# Designing a minibinder for a lipocalin-like protein

The target is a lipocalin-like domain-containing protein from Alphaproteobacteria, possibly a single domain of it. The site spans several strands and their neighbouring loops, mixing hydrophobic, polar and charged residues.

Target sequence: MTDTLAPFLGTWILDVEESDFQHGEPPRSATLRIEDEFGMVRFTMSQVTSDGETVTDSFSALPDGPETPLGKSGLVDAMRLVFQGPRNLVSEARRGGVTLMKADRELSEDGRTLTVTQTVHVPDVASYTNVSLYRRAH

Starting binder: MSEKLKKLEKKAEKILEELENDPLFQEAKKEAKKNPFMQNFLSKEGLKILILIADAFAKSQGIPDPAAVLIAFMMGGKAGEKILEAAEKKKKK

The two are predicted to dock like this:
């Protein structure tokens, strides 16, 4: 077991009321599952959107590994996942080598909350940030 | 910088108005709802952010049509690639 990854693993429930959304519409509810698959990390996001639809998708990446192609995402074509500290797990999504989205995940010292700062970059124009607070299920 | 952003936001709003009844754009929205990277951008304000990204990309590539770039990004997959390739070919004219 990777000791740096272990505290991130599990099921995280979005606290919509304590989150701060600058862009997009907040979901009605969301669950983030983080799993260790033999060194790969799988992120599974399930959410009920503001109009009531249930959407689930996932991606996997090797922490501190090479940039992973995303194939047919449309907007972004690659992602990299990096630990920037024992409680900080960061992903960057790029298109043509330009970072368009960043998700900075900070785990609380007690391991019970996960703060995800998502930034969307419009190159040379602006950045837009959402802060999502997740609480560990159970 | 604030004035540059305001001008770009007005451009984005105009593009969105022109796309409102475009059947390809409506199809692209349906595809984007299936994509977690995109689904939170389908409000009016979110779509304006996506248009700003598409416009920046179009400028960087010399593509004259940021709306086509937006549609390509929203469609994704092979369909999106074909739309983007067509938009890129127009830059040589």

Every structure and binding outcome here comes from computation, not experiment. Each candidate is built from, and compared with, the best design so far, called the parent.

## 1. I49V+M75F

Binder I49 rests against target H23 and Y128, while binder M75 has no steady contact. What does I49V+M75F do?

It is predicted to weaken binding, and the parent stays. V49 keeps Y128 but loses H23, so valine may be too short, though M75F could also contribute.

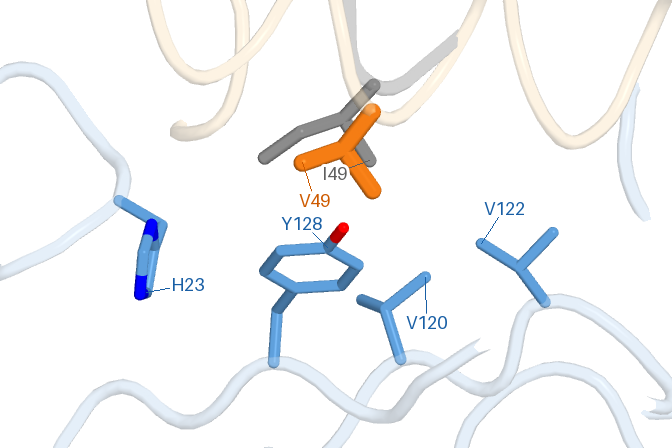
I49V near target H23 and Y128, with the old side chain gray, the new one orange and target residues blue. Here and below, any dashes link polar atoms that lie close in one sampled model; a bond that most other predictions lack is treated as absent in the text.

## 2. I53E+F57W+F73M

Binder I53 touches target V122, F57 grazes target R95, and F73 meets target G74, L75 and R95. How does I53E+F57W+F73M fare?

It comes out behind in the prediction. The pose shifts: W57 reaches L75 and R95, while M73 keeps only L75. E53 puts a charge against hydrophobic target L100 and V120, one plausible cost.

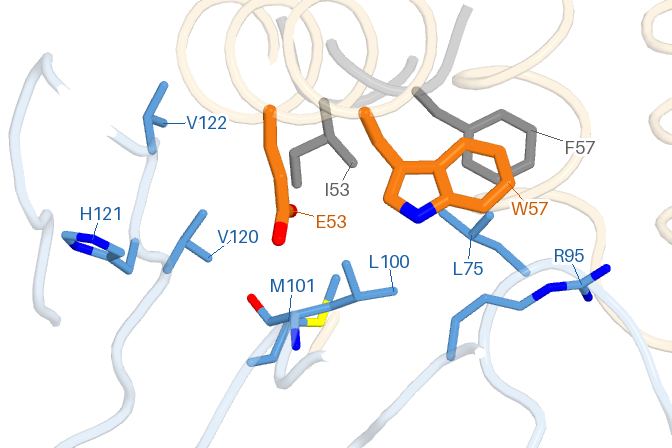
I53E and F57W near target L75, R95, L100 and V120.

## 3. G76N

Binder loop residue G76 only brushes target K72 and G74. Does G76N matter?

Predicted binding is about the same, so the parent stays. N76 hydrogen-bonds to the G74 backbone, perhaps only replacing a bond to water.

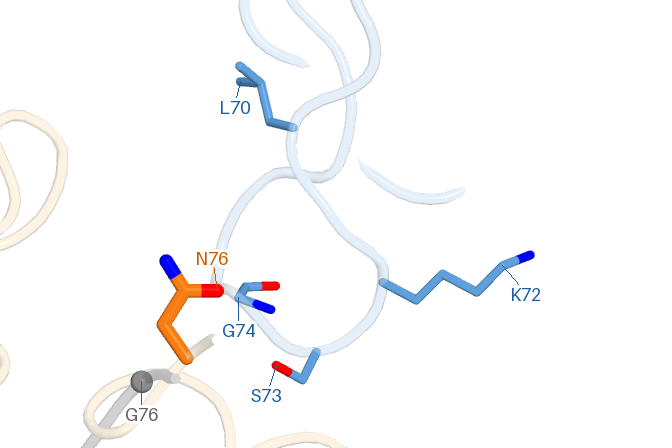
G76N beside target K72, S73 and G74.

## 4. Q39K+I49T

Binder Q39 lies on target V55, and I49 on target H23 and Y128. What follows from Q39K+I49T?

The pair is expected to reduce affinity, although K39 forms a salt bridge with target D57 and T49 hydrogen-bonds to H23. These bonds may not repay the cost of stripping water from polar groups.

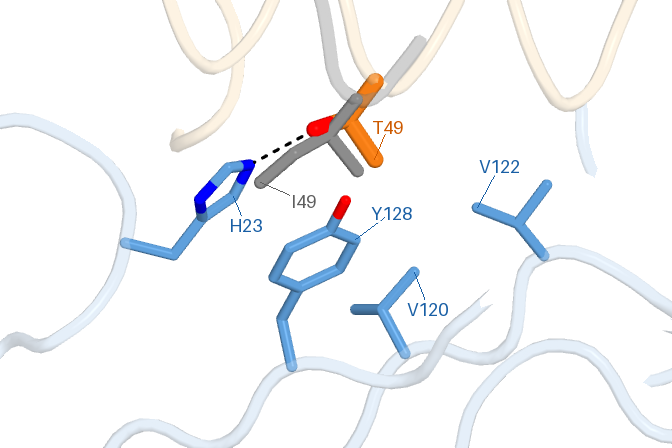
I49T near target H23 and Y128.

## 5. S43Y+F73Y+G76Y

Binder S43 touches target E25, F73 meets target G74, L75 and R95, and G76 grazes target K72 and G74. What do three tyrosines bring?

They are predicted to diminish binding. Y43 hydrogen-bonds to target S50 and D51, Y73 makes a backbone bond with L75, and Y76 touches K72. However, binder F37 loses target V76 and binder F41 loses target M101, so the added bulk may unsettle hydrophobic packing.

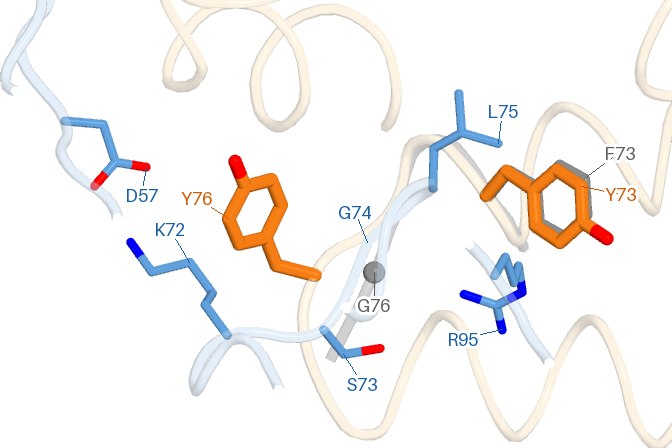
F73Y and G76Y near target K72, L75 and R95.

## 6. L5M+F37M+L84S

Binder L5 touches target A126, loop residue F37 sits against target V76 and M79, and L84 skims target R95. Where does L5M+F37M+L84S land?

Far behind in the prediction. M5 adds target V125, M37 trades M79 for target M101, and S84 has no steady contact. Losing the aromatic ring is a plausible cause, though serine could also destabilize the binder's last helix.

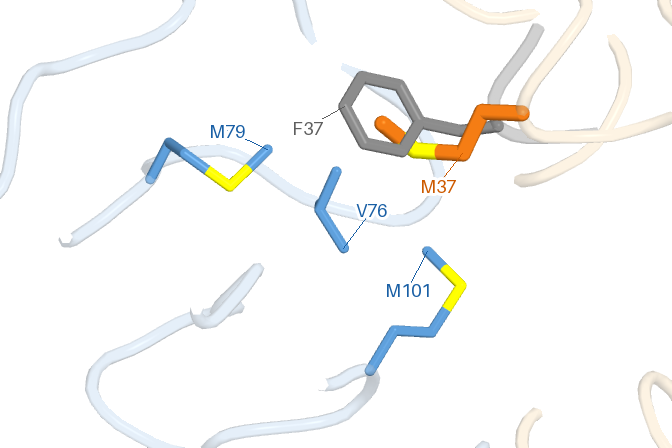
F37M among target V76, M79 and M101.

## 7. M1S+Q39L+L52M

Binder M1 has no steady contact, Q39 touches target V55, and L52, in helix 3, touches target V122. What about M1S+Q39L+L52M?

This candidate is predicted to strengthen binding and becomes the parent. L39 adds target Q47, and M52 adds target Y128. Broader nonpolar packing may explain the gain, though no single mutation can claim it.

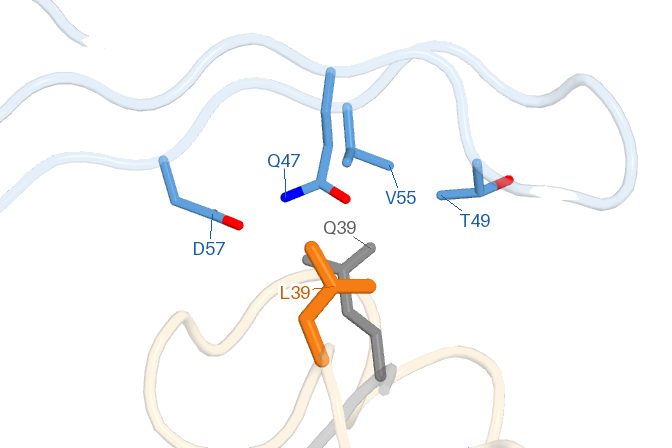
Q39L near target Q47 and V55.

## 8. L8M+G76R

Binder L8 rests on target V125, and G76 now grazes target S73 and G74. How does L8M+G76R compare?

It is expected to enhance affinity, and both mutations carry forward. M8 keeps V125, while R76 forms a salt bridge with target D57, probably thanks to arginine's reach. Binder P36 also gains target M45 and Q47.

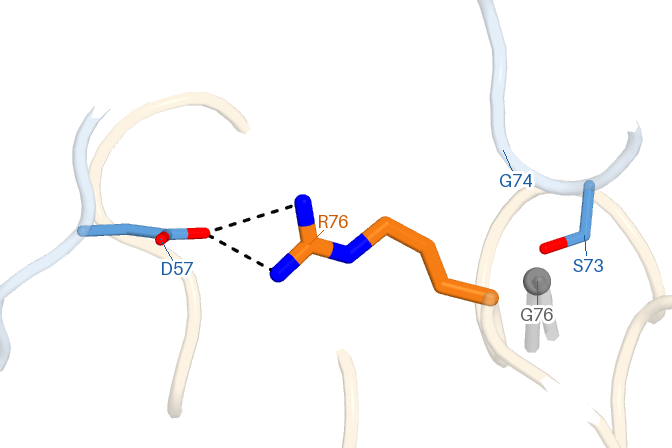
G76R with target D57, S73 and G74.

## 9. N40P+L50A+R76G

Binder N40 touches target F21, L50 touches target L75, and R76 pairs with target D57. What happens with N40P+L50A+R76G?

The combination is expected to hurt. P40 only skims target M101, A50 loses contact, and the bridge to D57 disappears. That lost charge pair is a reasonable suspect, though it is not isolated here.

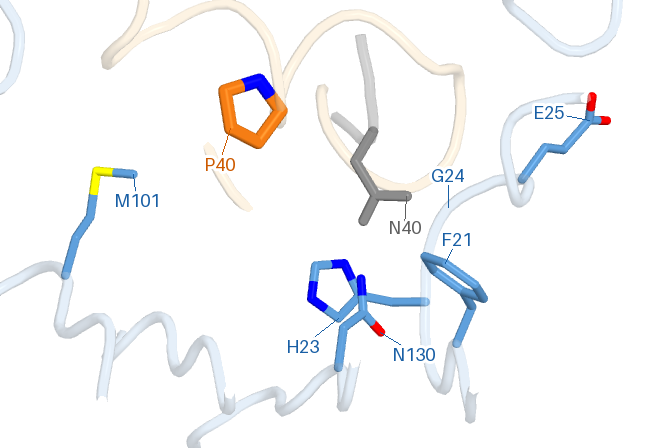
N40P near target F21 and M101.

## 10. P36Y

Binder loop residue P36 lies across target M45, Q47, V55, T56 and D57, with a backbone hydrogen bond to Q47. What does P36Y change?

It is predicted to boost binding and joins the parent. Y36 contacts target F43, M45, D57 and F59, and its backbone bonds to D57. The ring probably suits this aromatic patch, and replacing proline also frees a backbone NH.

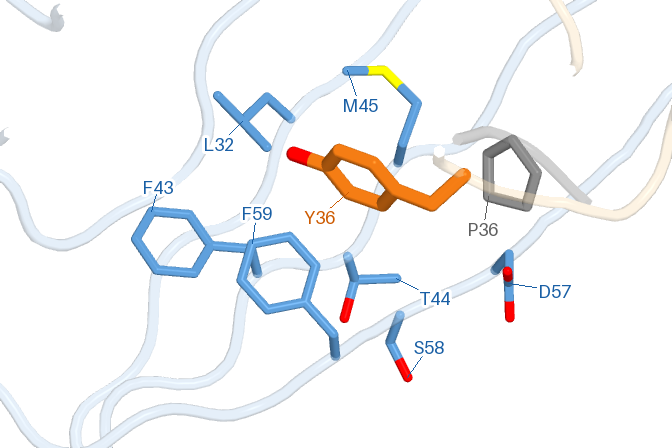
P36Y near target F43, M45, D57 and F59, with the old binder laid onto the new pose.

## 11. E88K

Binder E88, in helix 5, makes no steady target contact. Does the charge reversal E88K register?

Predicted binding hardly moves, and the parent stays. K88 finds no partner either, presumably being too far from the target.

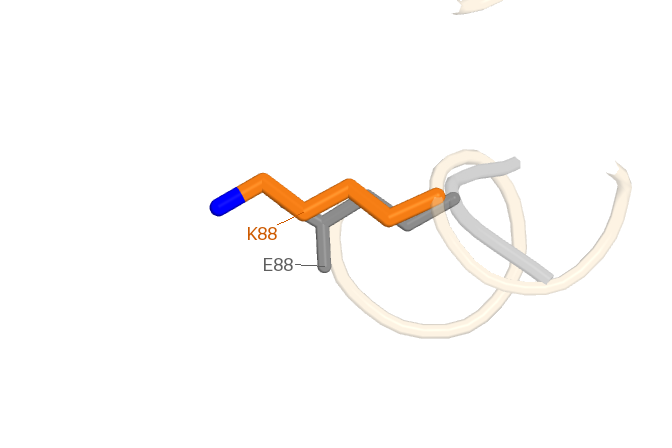
E88K, with no target residue close enough to draw.

## 12. Y36P+N40P+K90Q

Binder Y36 occupies the aromatic patch, N40 hydrogen-bonds to target E25 and Q47, and K90 has no steady contact. How does Y36P+N40P+K90Q do?

It comes out behind in the prediction. P40 makes backbone bonds to target H23 and G24, and Q90 stays free. P36 misses target F43 and F59, probably undoing tyrosine's gain.

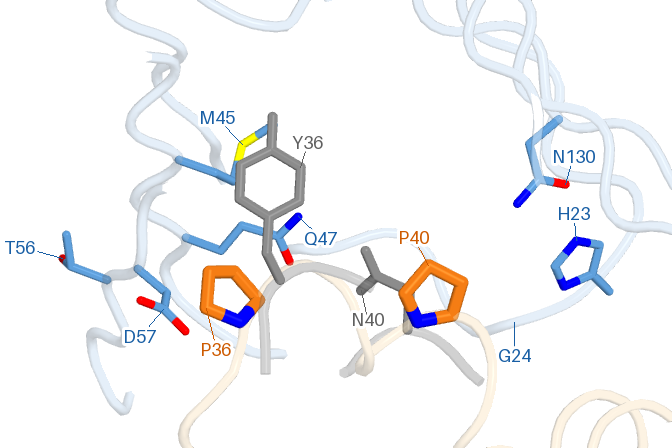
Y36P and N40P near target H23, G24, M45 and D57, with the old binder laid onto the new pose.

## 13. N40P+L50A

Binder N40 bonds to target E25 and Q47, and L50 now just brushes target L75. What does N40P+L50A do alone?

Expected affinity is essentially unchanged, and neither mutation is kept. P40 settles against target M101 and Q118, perhaps offsetting its lost bonds. This points to R76G as the problem in candidate 9, although the parent differed.

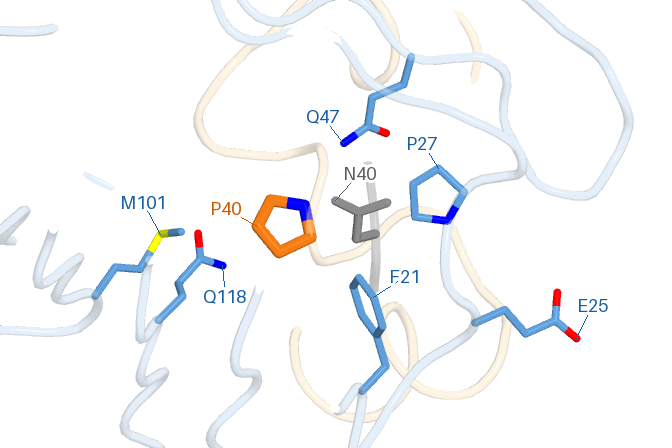
N40P near target E25, Q47, M101 and Q118.

## 14. M8L

Binder M8, in helix 1, touches target V125. Does the reversal M8L make a difference?

The prediction is about level, so M8 stays. Leucine makes the same contact, suggesting that G76R supplied the gain in candidate 8.

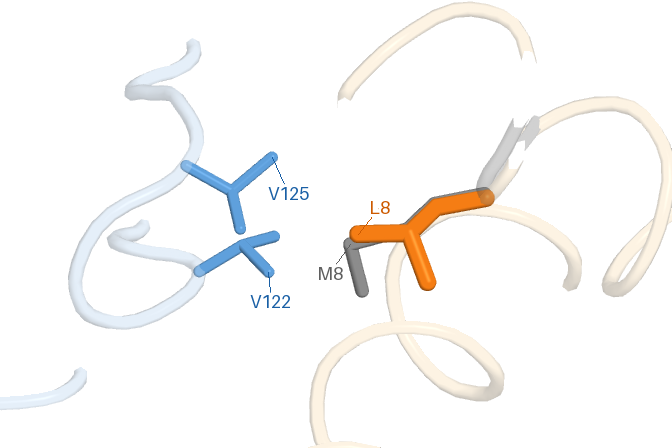
M8L beside target V122 and V125.

## 15. Q61L

Binder Q61, in helix 3, has no steady partner on the target. What comes of Q61L?

It neither helps nor hurts appreciably in the prediction, and is not kept. Binder F57 picks up target L100, but L61 stays outside the interface, which may explain the indifference.

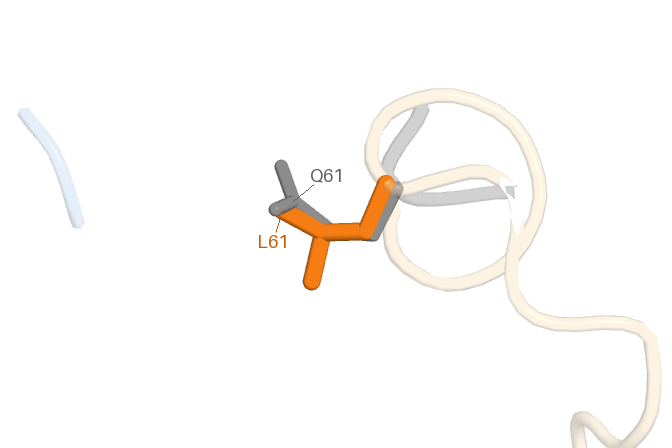
Q61L, with no target residue near enough to show.

## 16. Y36M+F41S+I53W

Binder Y36 occupies the aromatic patch, F41 meets target M101, Q118 and V120, and I53 meets target L100, H121 and V122. What should we expect from Y36M+F41S+I53W?

It is predicted to weaken binding greatly. M36 loses target F43, S41 exchanges the ring's partners for target Y128, and W53 lies against target L75, L100 and V120. Removing two aromatic anchors is a likely cause, though tryptophan's bulk may contribute.

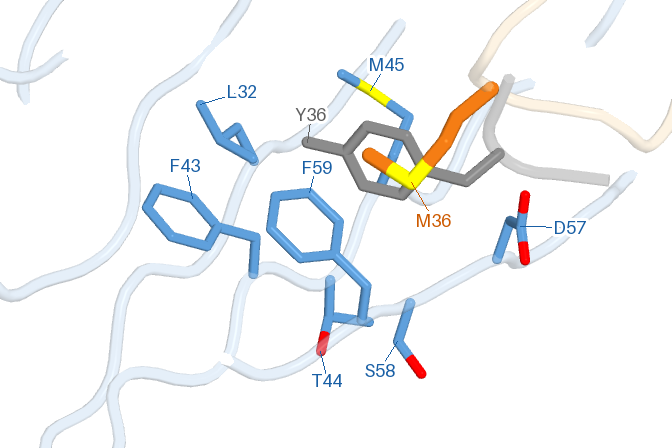
Y36M near target F43, M45 and F59.

## 17. Y36P+S60E

Binder Y36 touches target F43, M45, D57 and F59, while binder S60 has no steady contact. Which way does Y36P+S60E go?

The pair is expected to reduce affinity. E60 finds no partner, and P36 again misses F43 and F59, supporting the case for the ring.

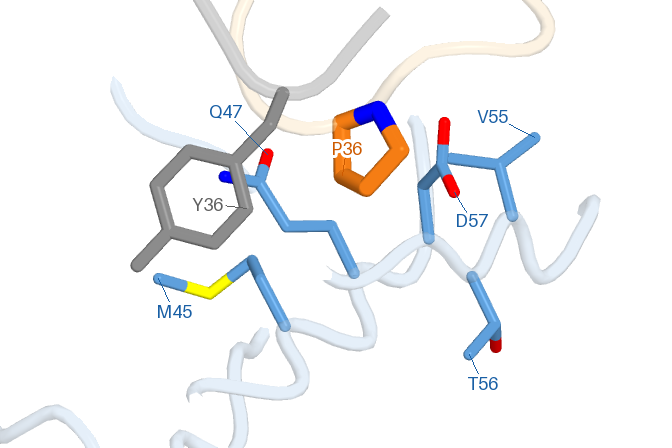
Y36P near target M45, Q47 and D57, with the old binder laid onto the new pose.

## 18. E45Q+I53M+F73M

Binder E45 hydrogen-bonds to target H23, I53 meets target L100, H121 and V122, and F73 meets target G74, L75 and R95. How does E45Q+I53M+F73M compare?

It is predicted to diminish binding. Q45 loses the hydrogen bond and M53 loses H121, while M73 keeps the ring's partners. Flexible methionines may fit less snugly, but the three effects cannot be separated.

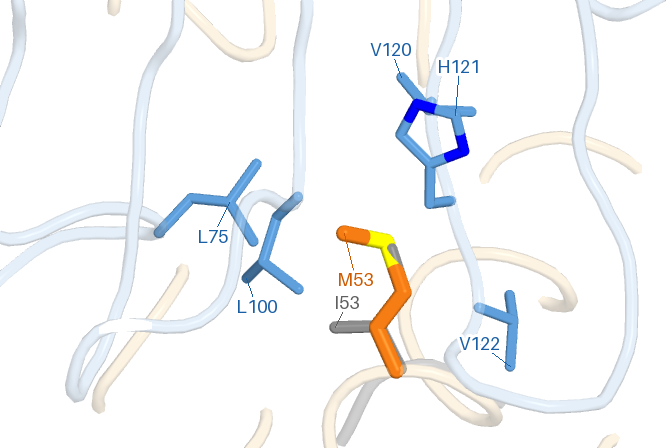
I53M near target L100, H121 and V122.

## 19. I49V+R76S

Binder I49 rests on target H23 and Y128, and R76 pairs with target D57 while lying near the like charge of target K72. What does I49V+R76S yield?

It is expected to hurt, so the parent stands. V49 trades H23 for target V120, and S76 loses the salt bridge. Both losses echo earlier candidates, and either could be responsible.

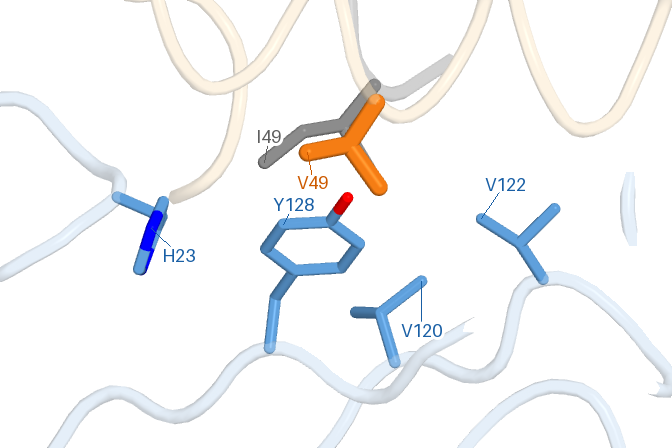
I49V near target H23, V120 and Y128.

## What this target wants

The best design is candidate 10, which carries M1S+L8M+P36Y+Q39L+L52M+G76R. It comes out far ahead of the start in the prediction, with a confidently modelled interface.

Final binder: SSEKLKKMEKKAEKILEELENDPLFQEAKKEAKKNYFMLNFLSKEGLKILIMIADAFAKSQGIPDPAAVLIAFMMRGKAGEKILEAAEKKKKK

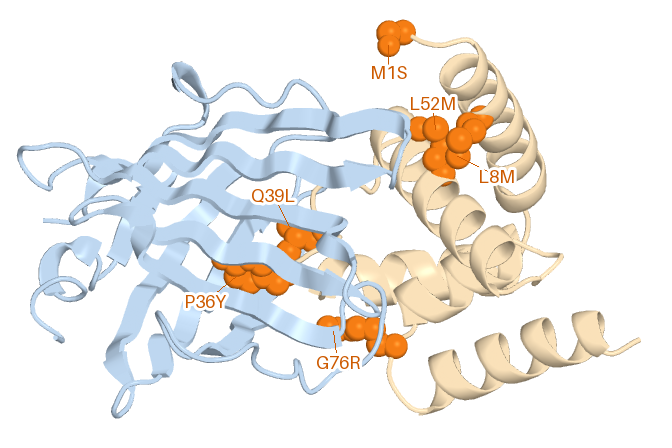
The final complex, with the target pale blue, the binder pale orange and side chains that differ from the start as orange spheres.

The predictions favor aromatic anchors in the binder's loop: Y36 against target F43 and F59, F37 against target V76 and M79, and F41 against target M101 and V120. Only tyrosine's benefit is isolated by a single mutation.

Around these, they favor hydrophobic binder residues: L39 on target Q47, I49 on target H23 and Y128, M52 and I53 on target V122, and F73 on target L75 and R95. Binder R76 appears to supply a useful long, positive side chain for target D57, and binder E45 a hydrogen bond to target H23.

They argue, mostly through combined mutations, against removing the aromatic rings, shortening binder position 49, placing a charge at 53 or giving up R76. Single mutations outside the interface change little, and an extra polar bond alone does not assure better predicted binding.